Reading an arginine-rich surface: changes to a minibinder for a bacterial DUF4262 protein

Arginine gives this site its character: several of these long, positively charged side chains surround an exposed strand on the target, a bacterial DUF4262 domain-containing protein. The binder is an 84-residue minibinder. Everything below, structures and binding effects alike, is computational inference and not observation.

Target sequence: MADRQTHRDETVAEHIQRYGWHCLHVQPEHPDQVPFSYTIGFNQCHQAPEVMVFNMPRDRAHALLSACAAMLAEGHRIQPGIRNGDVLSGGYDVIFKRVDPRFHREYLGMALRHAPETPLDAVVMFLPDADHRYPWEDGYAYVDVSEALGIVQQRSQGQPL

Starting binder sequence: MIERYRLRFERDDGATEYEIRLDRDRATVTVSSDGEEFTVRLGDPSSDLSDIRLLSAELEEDEDGRELLILTFEEKGGPFSIVR

In silico complex, binder last:
């Protein structure tokens, strides 16, 4: 038991050292919940929050998170609440919002286990629809990410979206 | 083309068996146990998935005692894991 778990943890650590991150795709058991994906290793390798994305097929999620990894490797930074044009093409911006730490254990368990002595920082990446609207705006017409909206920190009055 | 893996995890009170079906033509992986199953889409069905390989399968418990099945795959761009 301990040998198997230690061996897997060393494999993830090796992959992070080789690639700068590891990608995890979570398939929920309950049909009311949506799948989500997140990174392990952004804190370690880039001093940046881990990034989550909700309700995307595995390959789409992996491509999006790979784009985040590439952006960080080029020296760009994640600024929660600010439009970011370095992830998507075509003039589309993503917006990152910080995960409320009380949800770290429920959603980011593998990231916590990877570095239990280091405080975890994490964001959700929100994608716009074709008309550049975001999930909190009227008329949003893309994937349902209501679950993700429920775990991010509330915006302070006066902060930009 | 479908690759099948049968896994048996020994427990104090019995064993849990899983069947994992990697269907490269449909670009899916399906996991079945005890008459229940789930399917994860790996990518576009037109994509060449010949490089994706199952590296490991682990059954773990979280801090709340909930069982997690962790499948780790290798592909050209590096490894990824699927967890349920």
């Amino acid at each position: 038991m301990a040998d198997r778990q230690t061996h897997r943890d060393e494999t993830v650590a090796e992959h992070i050292q080789r690639y700068g991150w590891h990608c995890l795709h979570v398939q929920p058991e309950h049909p009311d919940q949506v799948p989500f994906s997140y990174t392990i290793g952004f804190n370690q390798c880039h001093q940046a929050p881990e990034v989550m994305v909700f309700n995307m097929p595995r390959d789409r999620a992996h491509a999006l998170l790979s784009a985040c990894a590439a952006m960080l490797a080029e020296g760009h930074r994640i600024q929660p609440g600010i439009r970011n044009g370095d992830v998507l093409s075509g003039g589309y911006d993503v917006i990152f919002k910080r995960v409320d730490p009380r949800f770290h254990r429920e959603y980011l368990g593998m990231a916590l286990r990877h570095a239990p002595e280091t405080p975890l920082d994490a964001v959700v990446m929100f994608l716009p629809d074709a008309d550049h609207r975001y999930p909190w705006e009227d008329g949003y017409a893309y994937v349902d990410v209501s679950e993700a909206l429920g775990i991010v920190q509330q915006r302070s009055q006066g902060q930009p979206l | 083309m479908i690759e099948r893996y049968r896994l048996r995890f020994e427990r104090d009170d019995g064993a849990t068996e899983y069947e994992i079906r990697l269907d490269r033509d449909r670009a899916t992986v399906t996991v079945s146990s005890d008459g229940e199953e789930f399917t994860v889409r790996l990518g576009d069905p037109s994509s060449d998935l010949s490089d994706i390989r199952l590296l490991s399968a682990e059954l773990e418990e979280d801090e709340d005692g909930r069982e997690l099945l962790i499948l780790t795959f290798e592909e050209k761009g590096g490894p990824f894991s699927i967890v349920r």

On the target, Arg58 stands near the middle of the site, with Arg8, Arg105 and Arg113 around it and the strand from His22 to Gln27 alongside. The starting binder lays its last strand, residues 79 to 84, against that target strand. Its acidic residues Glu60, Glu63, Asp64 and Glu75 face the arginines, while its Arg66 and Arg84 reach the target's Glu29. This binder is the first reference. Each design below changes two residues of the current reference, and a design that scores above it takes its place.

1. What happens with leucine in place of Val83, on the binder's last strand, and glutamine in place of Arg41, on its fourth? Predicted binding is essentially unchanged, and the starting binder stays the reference. Val83 packs on the target's Leu24 and pairs through its backbone with His25 and Gln27. Leu83 keeps all of this and also touches Val26, as a slightly larger greasy side chain might. Residue 41 only comes near Arg58 in either form. Elsewhere, Asp64 loses its salt bridge with Arg105 and Phe80 its packing on His25, which may offset the added contact.

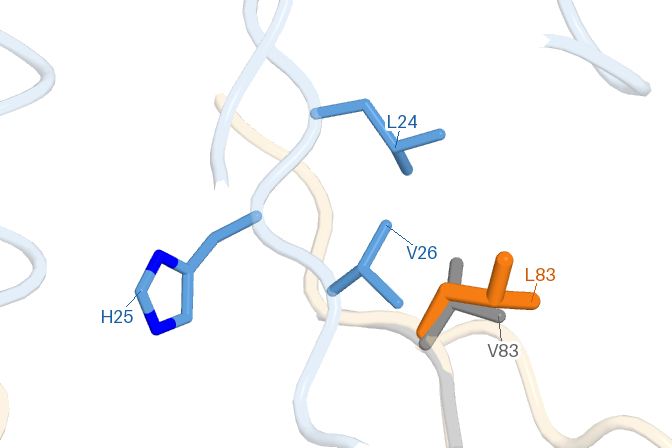
Leucine (orange) in place of the binder's Val83 (gray), with the target's Leu24, His25 and Val26 in blue. The close-ups each come from a single predicted structure, whose polar contacts are dashed; the description keeps to bonds found in a majority of the models.

2. Can the binder take arginine in place of Glu60, on strand 5, and serine in place of Gly77, in a loop? The pair is predicted to be severely damaging, so the reference stands. Glu60 forms salt bridges with the target's Arg8 and Arg113. Arginine there would bring a third positive charge to the other two, and repulsion is a likely reason for the fall. The model no longer settles on a reliable placement, so the new contacts cannot be read. Gly77 had no lasting contact with the target, and its share in the result is unknown.

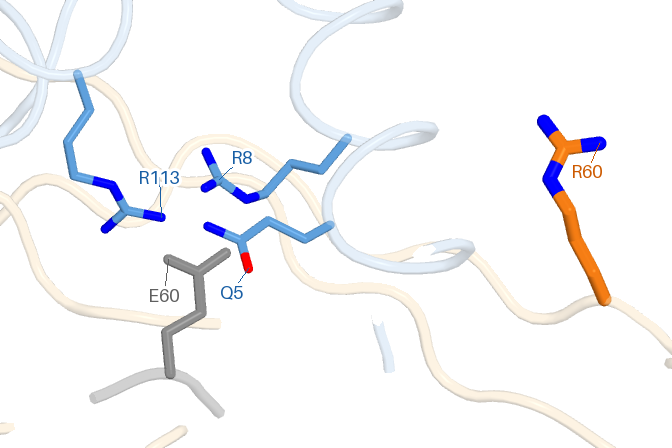
Arginine in place of the binder's Glu60, laid onto the earlier design's pose, with the target's Gln5, Arg8 and Arg113.

3. How does the last strand respond to alanine in place of Pro79 and tyrosine in place of Ser81? The modelled interface deteriorates sharply, and neither change is kept. Pro79 packs on the target's His15, Tyr19 and His22. Ser81 hydrogen-bonds to His22, while its backbone pairs with Cys23 and His25. Alanine is smaller than proline and tyrosine far bulkier than serine, so a poorer fit is plausible. With the binder's position now uncertain, the model cannot show which change does more harm.

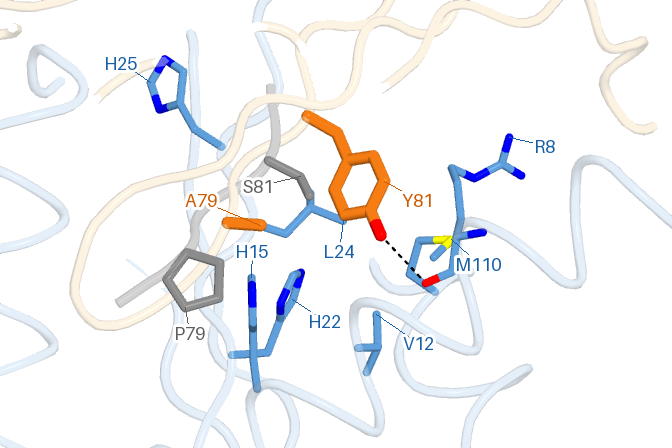
Alanine in place of Pro79 and tyrosine in place of Ser81 on the binder, near the target's Arg8, Val12, His15, His22, Leu24, His25 and Met110.

4. What follows from serine in place of Glu63, in a loop, and asparagine in place of Ile82, on the last strand? Predicted affinity decreases steeply, and the reference is again retained. Glu63 makes a salt bridge with the target's Arg105, which uncharged serine cannot do; that may be part of the loss. Ile82 has only marginal contact with His25 and Gln27, too little to explain much by itself. The model gives no dependable pose for this design, and the two effects stay tangled.

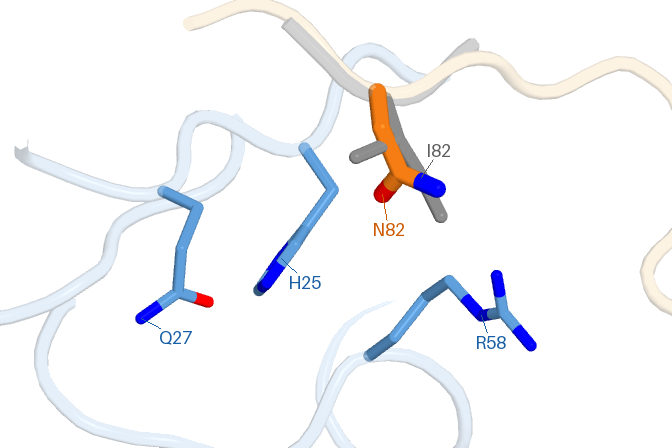
Asparagine in place of the binder's Ile82, with the target's His25, Gln27 and Arg58.

5. Does the binder accept histidine in place of Asp44, in a loop, and alanine in place of Arg66, on strand 6? This design scores below the reference in the predictions, which therefore carries on unchanged. The backbone of residue 44 gives up its hydrogen bond to the target's Asp59, and Ala66 has no charge with which to hold the salt bridge that Arg66 made with Glu29. Arg41 partly compensates by packing on Pro57 and pairing with Asp59, and Ser81 now touches Leu24, though Phe80 leaves His25. Losing the charge at 66 may matter, but the change at 44 came with it.

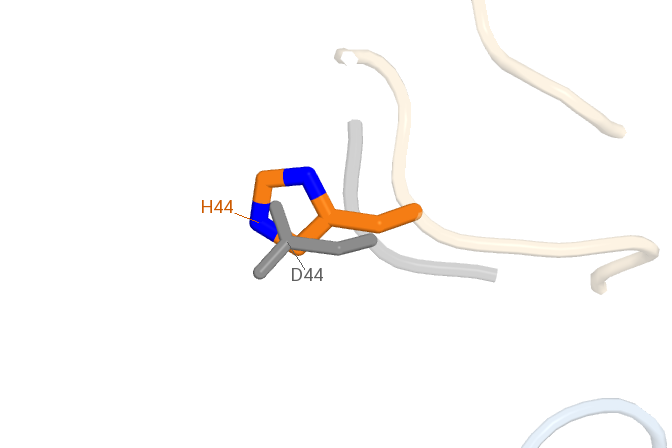
Histidine in place of the binder's Asp44, with no target residue close enough to be drawn.

6. What if histidine appears twice, in place of Arg66 on strand 6 and in place of Arg84 near the end of the chain? Predicted binding is reduced, and both arginines remain in the reference. His66 loses the salt bridge with the target's Glu29. Arg84 had packed along Gln27, Pro28 and Glu29; His84 still packs on Glu29, and its side chain hydrogen-bonds to the backbone of Gln27, but it no longer covers Pro28. Histidine's shorter reach is a reasonable explanation, although the design does not separate the two positions.

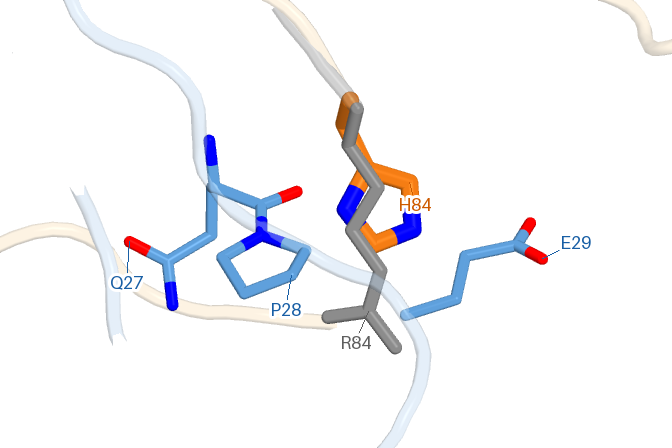
Histidine in place of the binder's Arg84, beside the target's Gln27, Pro28 and Glu29.

7. Would phenylalanine in place of Glu58, on strand 5, go well with glycine in place of Asp44? The pair is predicted to be damaging, and the reference does not move. Yet the contacts look richer: Glu58 packs on the target's Arg8 alone, while Phe58 packs on Arg4, His7 and Arg8. Gly44 keeps the backbone hydrogen bond to Asp59, and Glu63 gains packing on Arg105. Nothing in these contacts accounts for the drop. More touching surface, evidently, need not mean a better prediction.

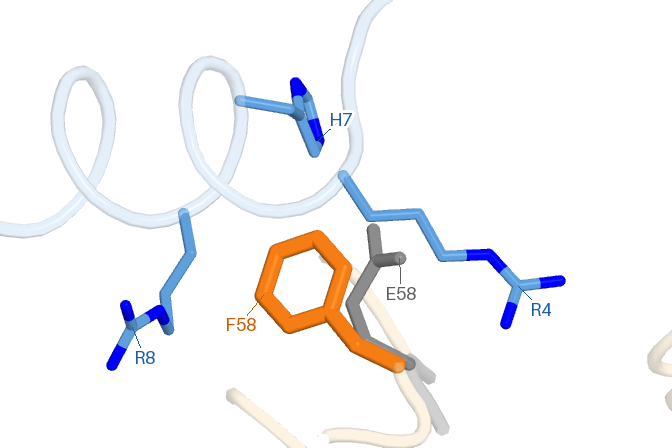
Phenylalanine in place of the binder's Glu58, with the target's Arg4, His7 and Arg8.

8. What does arginine do in place of Glu75, on strand 6, when leucine also comes in place of Ser32, on strand 3? Predicted affinity falls a long way, so neither change goes forward. Glu75 forms a salt bridge with the target's Arg58; Arg75 sets like charge close to it, and repulsion probably contributes. Small gains, with Glu63 packing on Arg105 and Ile82 on Arg58, do not rescue the design, and Phe80 loses His25. Residue 32 has no lasting contact with the target before or after, so its influence is unclear.

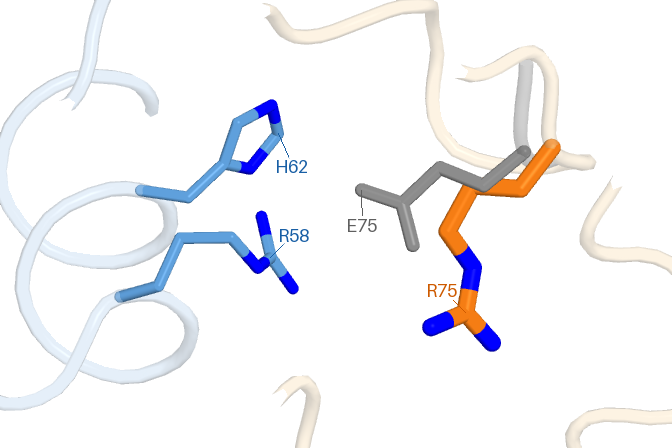
Arginine in place of the binder's Glu75, with the target's Arg58 and His62.

9. Is leucine an adequate stand-in for aromatic bulk, in place of Phe80 on the last strand, with a second leucine in place of Arg41? Here the modelled interface deteriorates badly, and Phe80 and Arg41 both stay. Phe80 packs on the target's Cys23, His25 and Arg58, a broad contact for one side chain. Leucine is greasy too, but smaller and not aromatic, which may leave that surface poorly filled. Arg41 merely approaches Arg58 in the reference. The model cannot place the new design reliably, so this remains an inference.

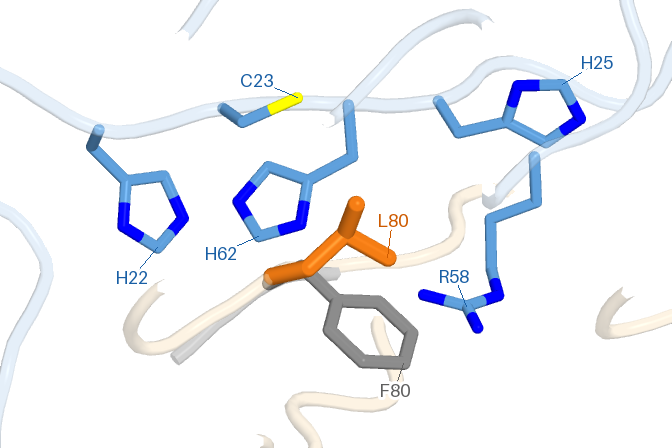
Leucine in place of the binder's Phe80, with the target's His22, Cys23, His25, Arg58 and His62.

10. How does the binder fare with glutamate in place of Arg66 and glutamine in place of Ile82? Predicted binding is greatly reduced, and the reference is kept. Arg66 forms a salt bridge with the target's Glu29, so glutamate would set negative against negative, a likely source of trouble. Ile82 makes only slight contact with His25 and Gln27, which says little about why a polar replacement should be costly. No trustworthy pose emerges, and the blame cannot be divided.

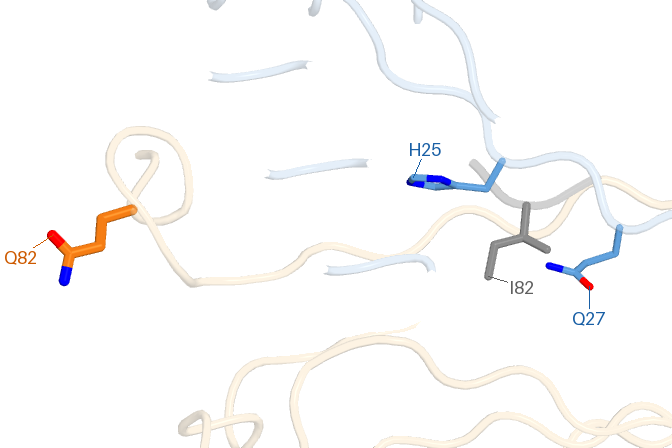
Glutamine in place of the binder's Ile82, laid onto the earlier design's pose, with the target's His25 and Gln27.

11. What comes of aspartate in place of Glu63 and aspartate in place of Ser47, both in loops? Predicted affinity increases clearly, and both changes enter the reference. Asp63 is one carbon shorter than glutamate but carries the same charge, and it keeps the salt bridge with the target's Arg105. Residue 47 makes no steady contact with the target in either form. The contacts therefore do not reveal where the improvement comes from.

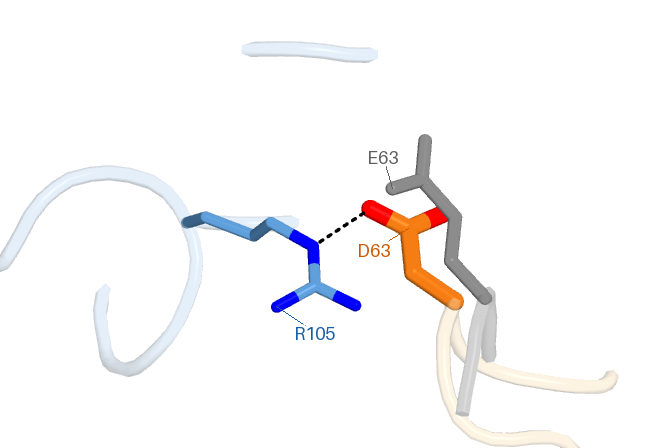
Aspartate in place of the binder's Glu63, with the target's Arg105.

12. Can two glycines be replaced, with alanine in place of Gly43, in a loop, and glutamine in place of Gly78, at the start of the last strand? The modelled interface improves plainly, and the new reference carries both. Gly78 only skirts the target's Tyr19 and His62, whereas Gln78 has a side chain that packs on Tyr19. The backbone of neighboring Gly77 also gains a hydrogen bond to Tyr19. In exchange, Glu75 gives up its hydrogen bond and packing with His62. Residue 43 stays at the margin of Asp59. The added contact with Tyr19 is a plausible contributor, not an isolated one.

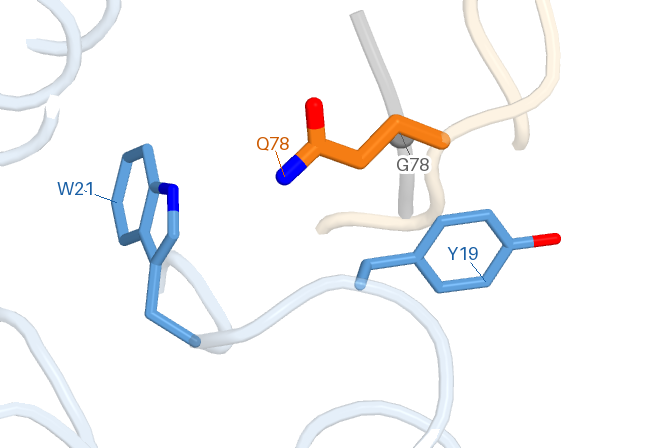
Glutamine in place of the binder's Gly78, with the target's Tyr19 and Trp21.

13. Do conservative swaps matter away from the interface, with lysine in place of Arg6 on strand 1 and isoleucine in place of Leu54 on strand 5? They are predicted to be tolerated, with no real difference either way, and the reference stays as it is. Neither position has a steady contact with the target before or after. Lysine preserves the positive charge and isoleucine the greasy character, which fits the flat result.

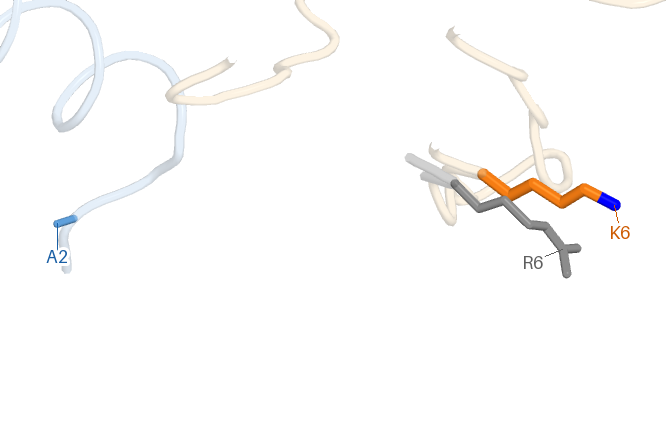
Lysine in place of the binder's Arg6, with the target's Ala2.

14. How much side chain does the last strand need, if alanine comes in place of Val83 and valine in place of Leu55 on strand 5? This design scores below the reference in the predictions, and Val83 and Leu55 are retained. Ala83 keeps the backbone pairing with the target's His25 and Gln27 but loses the packing on Leu24. Its small size is the likely reason, in keeping with the level result for the larger leucine there. Phe38 also loses its packing on Gln27, while Arg66 regains a salt bridge with Glu29 that the reference had lost. Residue 55 does not touch the target, and its part is unresolved.

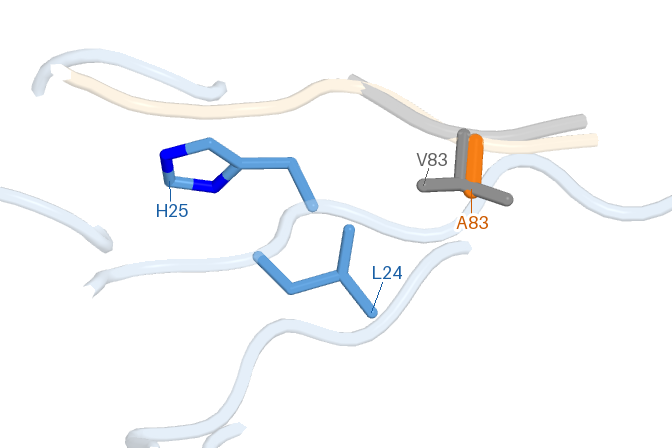
Alanine in place of the binder's Val83, with the target's Leu24 and His25.

15. What do isoleucine in place of Leu49, in a loop, and asparagine in place of Thr72, on strand 6, bring? Together they are predicted to be advantageous, by a clear margin, and both join the reference. Neither residue has a steady contact with the target, before or after. Around them, Ala43 now packs on Asp59 and Ile82 on His25, while Asp47 comes close to Asp59, a pairing of like charges that should not help. These shifts are too indirect to explain the gain.

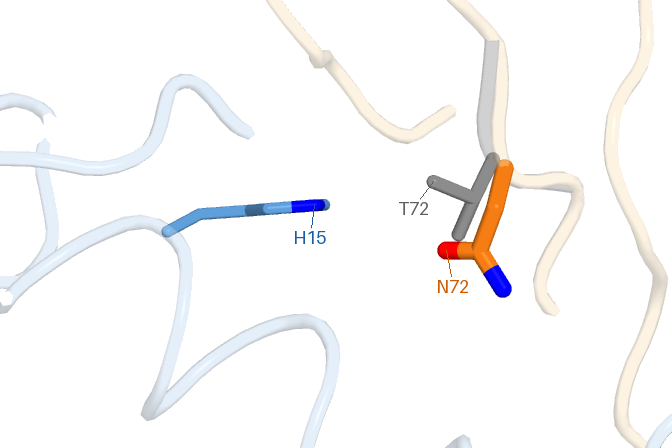
Asparagine in place of the binder's Thr72, with the target's His15.

16. Does charge matter at two positions off the interface, with glutamate in place of Asp34 and aspartate in place of Lys76, both in loops? Predicted affinity holds level, so the reference is left alone. The first change preserves a negative charge and the second reverses a positive one, but neither residue contacts the target steadily in either form. That distance is probably why so little happens.

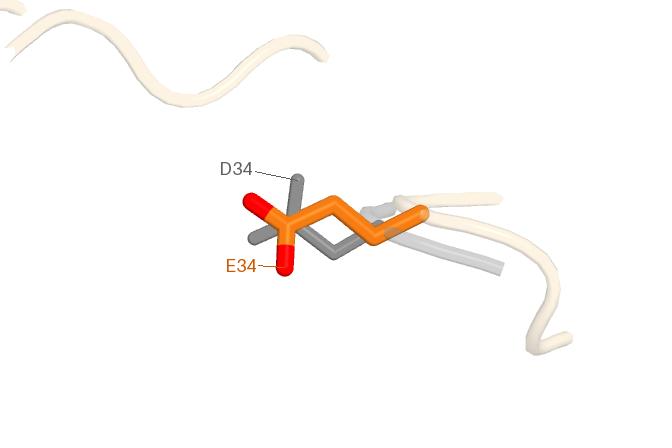
Glutamate in place of the binder's Asp34, with no target residue close enough to be drawn.

The best design overall is therefore the reference reached with Ile49 and Asn72, which also carries Ala43, Asp47, Asp63 and Gln78. It is predicted to bind far better than the starting binder.

Final binder sequence: MIERYRLRFERDDGATEYEIRLDRDRATVTVSSDGEEFTVRLADPSDDISDIRLLSAELEEDDDGRELLILNFEEKGQPFSIVR

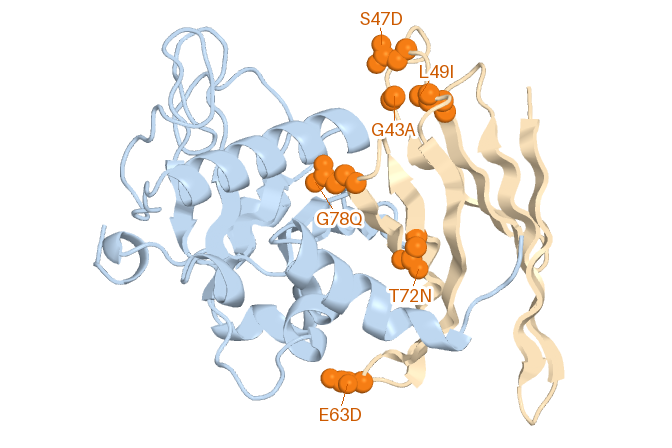
The whole final complex, with the target in pale blue, the binder in pale orange, and the side chains that differ from the starting binder as orange spheres.

What does this target want from a binder? The predictions favor acidic side chains facing its arginines: Glu60 toward Arg113, Asp63 and Asp64 toward Arg105, and Glu75 toward Arg58. At 63, glutamate and aspartate both make the salt bridge. Arginine at 60 or 75 appears only in designs that fall far behind, so positive charge there is best avoided, even though each had a partner change.

They also favor a last strand that pairs with the target's strand and fills the surface beside it. That means proline at 79, a large aromatic at 80, small serine at 81, and valine or leucine at 83, where alanine looks too small. Isoleucine suits 82: asparagine and glutamine both accompany steep losses, though never alone. Long, positively charged Arg84 suits the stretch from Gln27 to Glu29 better than histidine seems to.

Some lessons stay open. Every replacement of Arg66 sits in a weaker design, yet the final model shows no steady contact from it. Phenylalanine at 58 adds contacts without a predicted benefit, so extra surface alone is a poor guide. The improvements all arrived in pairs, and several of the residues involved hardly touch the target, so the predictions support those combinations more firmly than any single change within them.